Engineer: The target is a bacterial damage-inducible protein.

Target sequence: MRYPSGNDGSDTSDGQGRVSAQVEEDEITGRIATLLIANGATVAVAETSAGGMISGALLGVPGASAWFGGGVIPYTAKVREAWLGLGADAFGHDGAVSATAAVRLAKAVRAVSGTTWGLAETGIAGPQSGRRSSKPAGLAFVAVAGPTSTPIVIEVRTGLDGRRENQEAFTSASLRAFLKVLESVPGQ

Starting minibinder: MVKDADARRLPDGSYEVTVRYTDPDGRDATKVVTVPPQPTDLVAVKVPDADGFKEYAVVDLAQ

Predicted starting complex, target first:
Amino acid sequence: MRYPSGNDGSDTSDGQGRVSAQVEEDEITGRIATLLIANGATVAVAETSAGGMISGALLGVPGASAWFGGGVIPYTAKVREAWLGLGADAFGHDGAVSATAAVRLAKAVRAVSGTTWGLAETGIAGPQSGRRSSKPAGLAFVAVAGPTSTPIVIEVRTGLDGRRENQEAFTSASLRAFLKVLESVPGQ
Amino acid sequence: MVKDADARRLPDGSYEVTVRYTDPDGRDATKVVTVPPQPTDLVAVKVPDADGFKEYAVVDLAQ
């Protein structure tokens, strides 16, 4: 049972957000699956604030066992070290929510999973605490690590304080970044 | 979009980082920056991005 519309079936769903966003996500993940299958490629995912939503979106595609190697949510420093070998000094001064941290996560999950691609998200879903932080809610970095190219990294800044809205935005940005990378690689 | 990046260590301990990318017009382009000595092995270098996202090349300074 999906998100039923509150409005008697009117065609305002594109302006209402939720149904349009799910359709768009399904189109993105369907295209990702097509490209991975066509190239005999696989992917593994490391997520933090997205909370498993990236892996869940990918697994929503029928037949994902052909290309989805696995996903982890290494949310704490101890678990990142235990699962991915990323110790306390792996992120340096930039901290866990940074471009370099995203790359380390993407490379690490790719390596432990033995997949063609590693996709990582690290961010701050919020809400913002009662004290000001140097990094705001809505900030995330997404990295894609592959076999032959320099990792691709993007910065996401939603400007939002809502935890669920940020998780959804981080998920969308991660899927879009991965699709863009797959589309830019000739023949893989 | 970033295609490749590498770094060369300079005699003073800084690094010359070269990033090769495809610019918004689809042409090959190169950005060269000098970065000071880093406490970590990875450095992020911002590159122009055609679709409005802030894209970075992350380069391993140890190699």

Analyst: All structures, and every verdict on whether binding rises, falls or holds, are computed rather than measured.

Engineer: What happens if binder threonine 40 goes to valine, aspartate 41 to glutamate and leucine 42 to isoleucine?

Analyst: Predicted binding is greatly reduced, so the starting design remains the parent. Its Leu42 rests on the target's helical Thr100 and Arg104, while Thr40 and Asp41 only graze the surface. Isoleucine's branching may fit poorly, but the mutant has no reliable pose and no single mutation can be blamed.

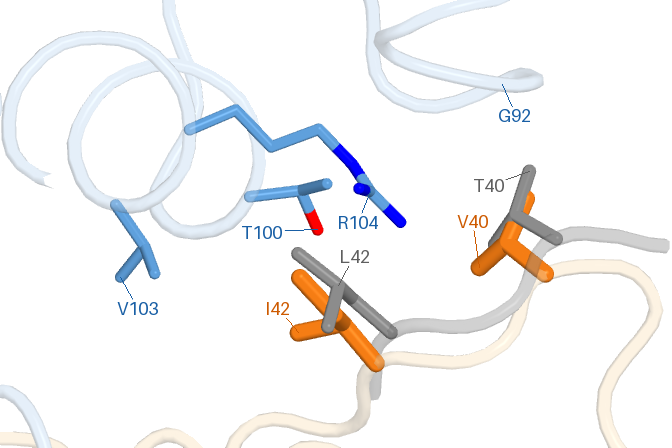
Leucine 42 to isoleucine and threonine 40 to valine, with old side chains gray, new ones orange, and target Gly92, Thr100, Val103 and Arg104 blue. Each close-up shows one of several predicted models, with close polar atoms joined by dashes; only those that persist from model to model count as bonds in the text.

Engineer: What about methionine 1 to glutamate, alanine 44 to leucine and phenylalanine 53 to valine?

Analyst: This scores far below the parent and cannot be placed with confidence. In the parent, Met1 lies against target Ile152, Lys180, Val181 and Ser184, and Phe53 against target Ile154. Charging one and shrinking the other plausibly costs hydrophobic packing.

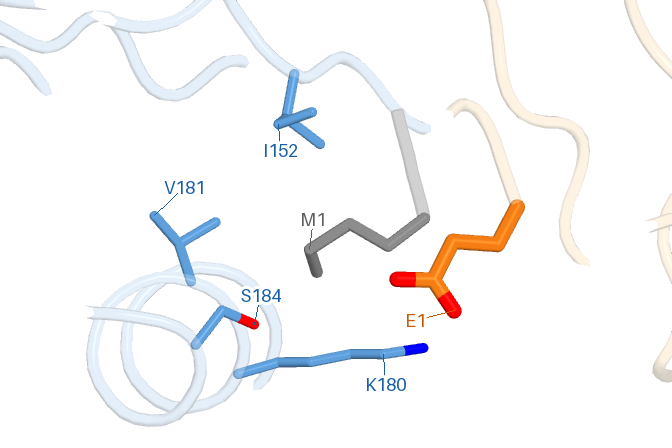
Methionine 1 to glutamate, with target Ile152, Lys180, Val181 and Ser184.

Engineer: And lysine 3 to glutamine?

Analyst: Predicted binding is essentially unchanged, and the parent stays. Either side chain just brushes target Thr150.

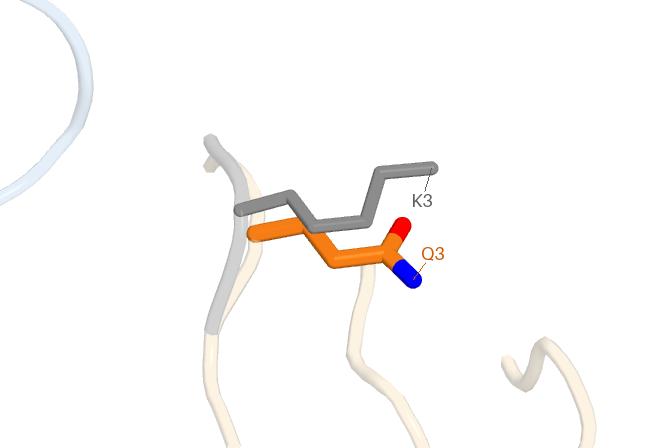
Lysine 3 to glutamine on the binder.

Engineer: How does alanine 44 to phenylalanine fare?

Analyst: It is predicted to be helpful, and this mutant becomes the parent. Alanine hardly reaches target Ala99 and Thr100, whereas the ring packs against both and Val103, apparently filling spare room beside the helix. Elsewhere, binder Leu42 and Phe53 gain contacts, while Asp4 and Val58 lose some.

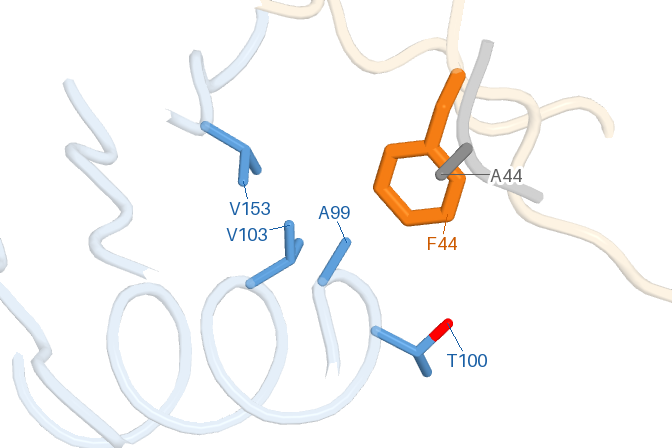
Alanine 44 to phenylalanine, with target Ala99, Thr100, Val103 and Val153.

Engineer: Aspartate 41 to tyrosine, alanine 50 to valine and lysine 54 to glutamate?

Analyst: That is expected to be a much weaker binder. Binder Lys54 pairs its backbone with target Glu155 and sits near the like-charged Arg157. Glutamate might swap repulsion from Arg157 for repulsion from Glu155, but with three mutations and no dependable pose, the cause stays open.

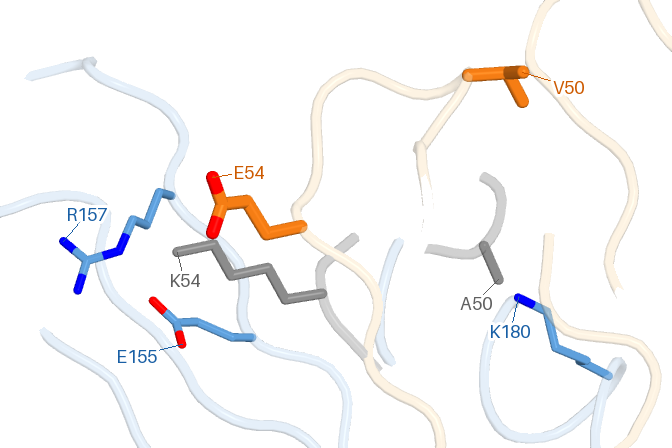
Lysine 54 to glutamate and alanine 50 to valine, with target Glu155, Arg157 and Lys180.

Engineer: Take methionine 1 to phenylalanine, valine 2 to alanine and aspartate 41 to leucine.

Analyst: Predicted binding drops sharply, and no convincing complex emerges. Binder Met1 and Val2 both cover target Ile152, which a rigid ring and a short alanine may do less well. The mutation at 41 could also contribute.

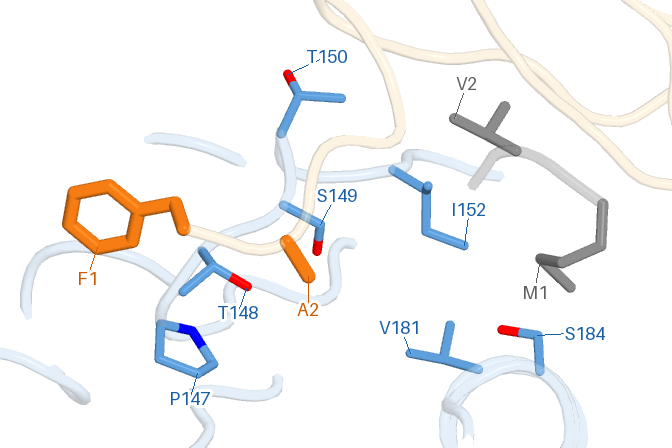
Methionine 1 to phenylalanine and valine 2 to alanine, laid onto the parent's pose near target Thr150, Ile152, Val181 and Ser184.

Engineer: Does lysine 3 to glutamine matter with Phe44 present?

Analyst: It is predicted to be harmless, without a gain, and is not kept. Only a glancing touch on target Ser149 disappears.

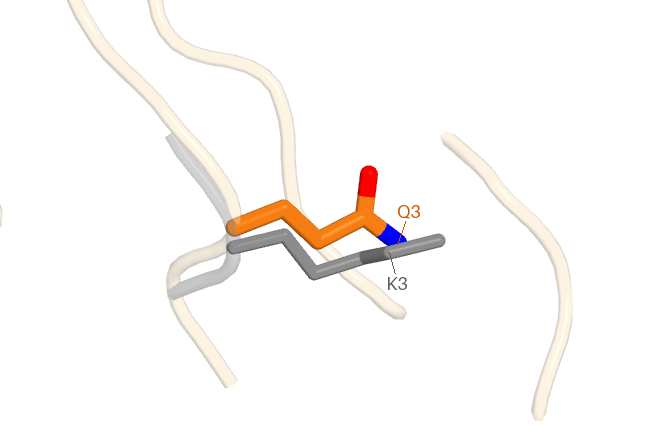
Lysine 3 to glutamine in the Phe44 binder.

Engineer: What of alanine 5 to glycine?

Analyst: It scores about level with the parent, so alanine stays. Packing on target Thr150 gives way to a backbone hydrogen bond, and binder Val2 takes up contact with that threonine, seemingly an even trade.

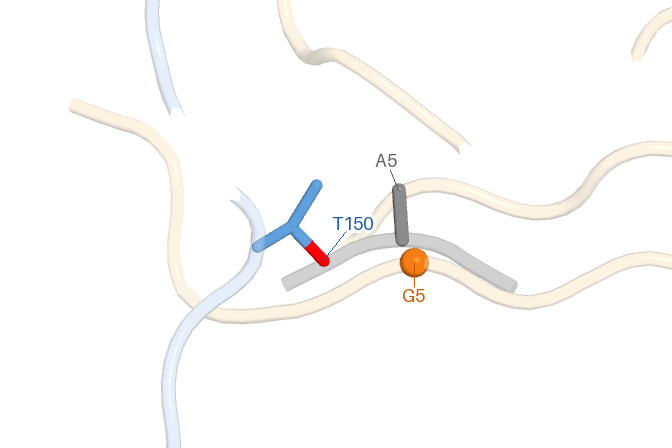
Alanine 5 to glycine, with target Thr150.

Engineer: And phenylalanine 44 to methionine?

Analyst: Predicted binding is reduced. Methionine keeps contact with target Ala99 but loses Thr100 and Val103. A broad ring seems to cover this helix better than a flexible hydrophobic chain, and Phe44 is retained.

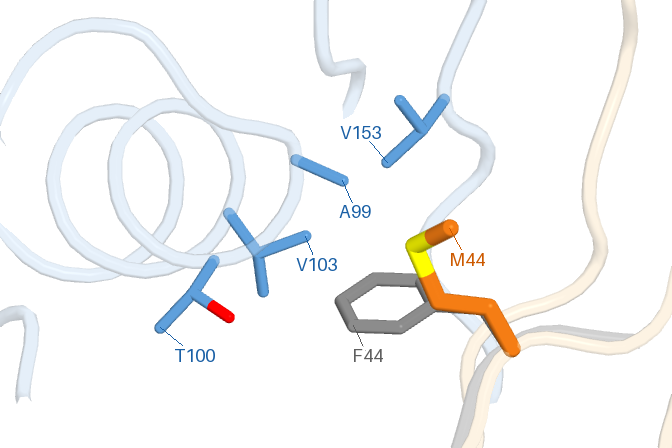
Phenylalanine 44 to methionine, with target Ala99, Thr100, Val103 and Val153.

Engineer: How about phenylalanine 53 to aspartate, lysine 54 to proline and tyrosine 56 to phenylalanine?

Analyst: Together they are predicted to be very harmful, leaving no trustworthy pose. Binder Phe53 sits on target Ile154, Val156 and Ala173, a nonpolar patch that probably suits aspartate badly. Binder residues 54 and 56 also make backbone hydrogen bonds to the target strand, which might be disturbed.

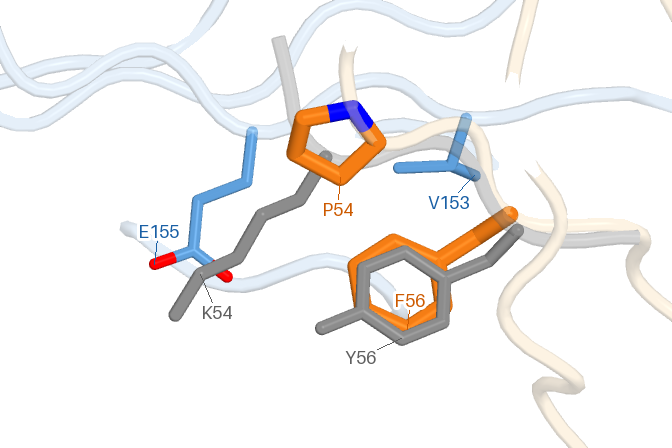
Tyrosine 56 to phenylalanine and lysine 54 to proline, laid onto the parent's pose beside target Val153 and Glu155.

Engineer: And aspartate 49 to asparagine, phenylalanine 53 to tyrosine and lysine 54 to proline?

Analyst: This mutant is expected to be a stronger binder, and all three carry forward. Tyr53 leaves target Ala173 but stretches along the strand from Ile154 to Arg157. Pro54 preserves the backbone bond to target Glu155, presumably through its carbonyl, and removes the positive charge near Arg157. Asn49 lightly touches target Lys180, where aspartate has no lasting contact. The credit cannot be divided, though proline is evidently tolerated here.

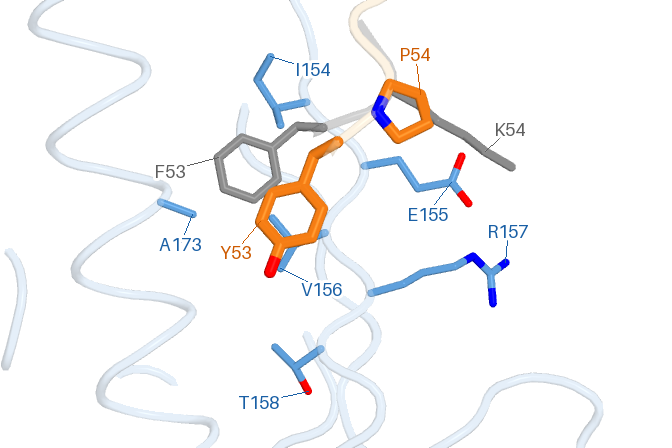
Phenylalanine 53 to tyrosine and lysine 54 to proline, with target Ile154, Glu155, Val156 and Arg157.

Engineer: What does lysine 3 to glutamine do in this parent?

Analyst: Predicted binding stays about the same, and so does the parent. Lysine's faint contacts with target Thr148 and Thr150 vanish at no apparent cost.

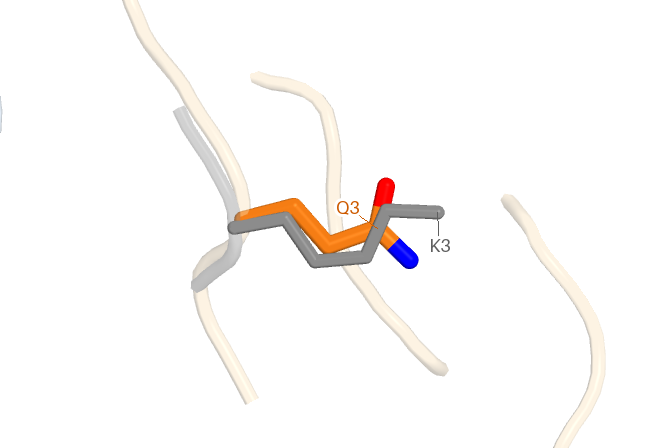
Lysine 3 to glutamine in the binder carrying Tyr53 and Pro54.

Engineer: Suppose lysine 3 to glutamine comes with alanine 5 to serine and serine 14 to threonine.

Analyst: The combination scores above the parent and replaces it. Ser5 keeps alanine's packing on target Thr150 and adds backbone and side-chain hydrogen bonds to it. That is the likeliest reason, since Gln3 is neutral alone and neither it nor Thr14 holds a target contact, but serine is not tested separately. The gain comes despite losses elsewhere, including binder Asp60's salt bridge to target Lys107.

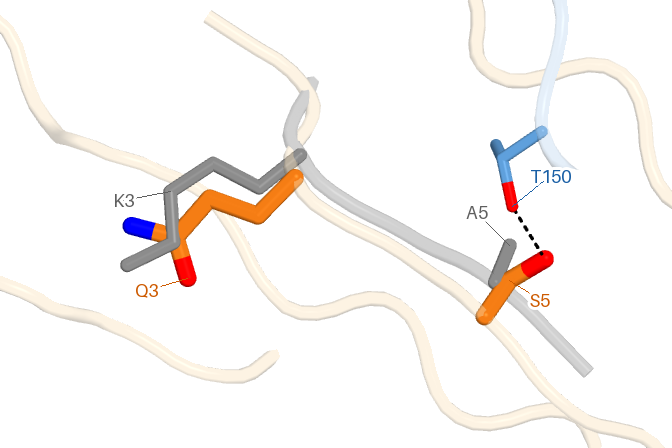
Alanine 5 to serine and lysine 3 to glutamine, with target Thr150.

Engineer: Serine 5 to alanine, tyrosine 53 to aspartate and proline 54 to lysine?

Analyst: That is expected to be a weaker binder. Ala5 loses the hydrogen bonds to target Thr150, although its backbone finds Ser149. Asp53 holds only Ile154 of the target strand. Lys54 gains a salt bridge to target Glu155 but again approaches Arg157. The new contacts apparently fail to make up for the lost ones.

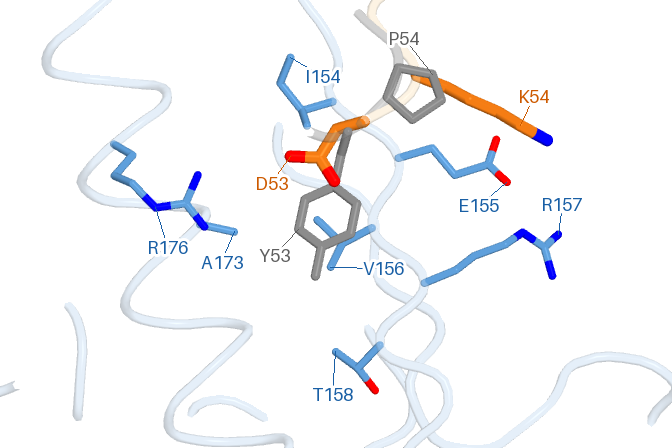
Tyrosine 53 to aspartate and proline 54 to lysine, with target Ile154, Glu155, Val156 and Arg157.

Engineer: What comes of leucine 42 to isoleucine, phenylalanine 44 to tyrosine and glutamate 55 to lysine?

Analyst: Predicted binding falls steeply, and the mutant's placement is uncertain. Binder Phe44 nestles among target Ala99, Thr100, Val103 and Val153, where a hydroxyl may be hard to bury. Binder Glu55 forms a salt bridge with target Lys180, which lysine would likely repel. Leu42 makes only light contact here, but its replacement cannot be cleared.

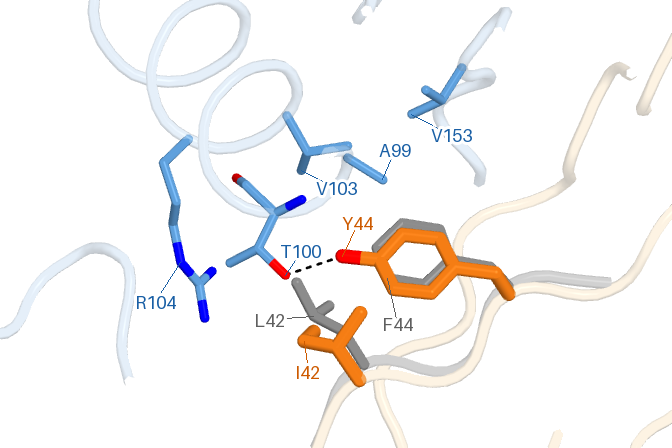
Phenylalanine 44 to tyrosine and leucine 42 to isoleucine, with target Ala99, Thr100, Val103, Arg104 and Val153.

Engineer: And threonine 40 to aspartate?

Analyst: It is predicted to be helpful and is kept. Neither residue in this binder loop makes steady contact with the target, so the contacts do not explain the gain.

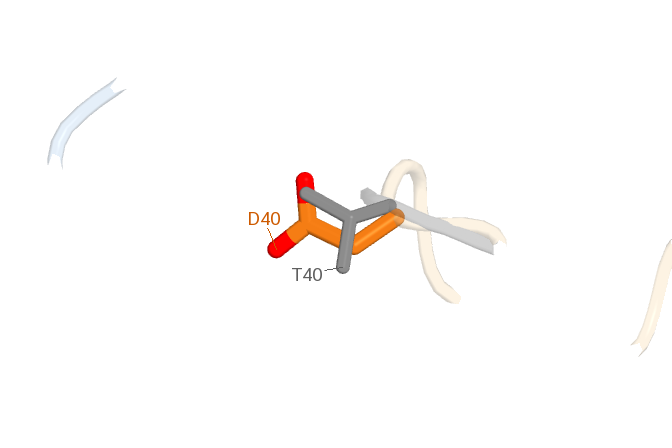
Threonine 40 to aspartate on the binder.

Engineer: Which design comes out best overall?

Analyst: The one carrying Gln3, Ser5, Thr14, Asp40, Phe44, Asn49, Tyr53 and Pro54. It scores far above the start, with a confidently predicted interface.

Final sequence: MVQDSDARRLPDGTYEVTVRYTDPDGRDATKVVTVPPQPDDLVFVKVPNADGYPEYAVVDLAQ

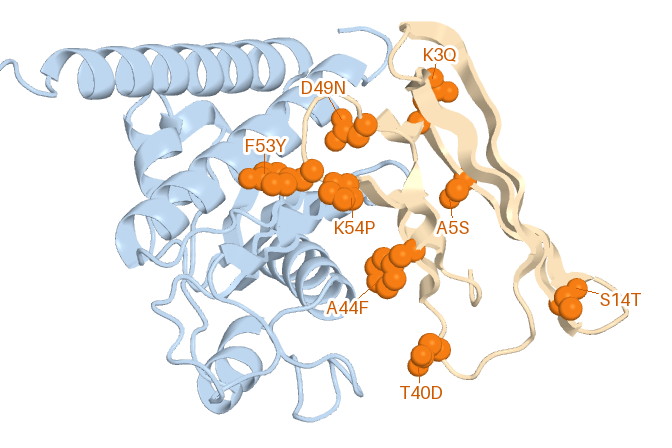
The final complex, with the target pale blue, the binder pale orange and the mutated side chains as orange spheres.

Engineer: So what does this target want from a binder?

Analyst: The predictions favor backbone pairing along its exposed strand, with binder residues 54, 56 and 58 bonding to target Glu155, Val153 and Pro151. Aromatic rings flank that pairing: phenylalanine at 44 on the helix around target Ala99 and Thr100, the best-isolated gain at the interface, and tyrosine at 53 along target Ile154 to Arg157, with an uncharged proline beside it.

They also favor keeping the binder's hydrophobic Met1, Val2, Leu42 and Val58, a small hydrogen-bonding serine at 5 for target Thr150, and acidic or neutral polar residues at 49, 51 and 55 near target Lys180. Position 3 takes lysine or glutamine equally, while aspartate at 40 helps for unclear reasons.

They argue against alanine or methionine at 44. With less certainty, because these mutations come in groups, they also disfavor aspartate or valine at 53, glutamate or phenylalanine at 1, isoleucine at 42, tyrosine at 44 and lysine at 55.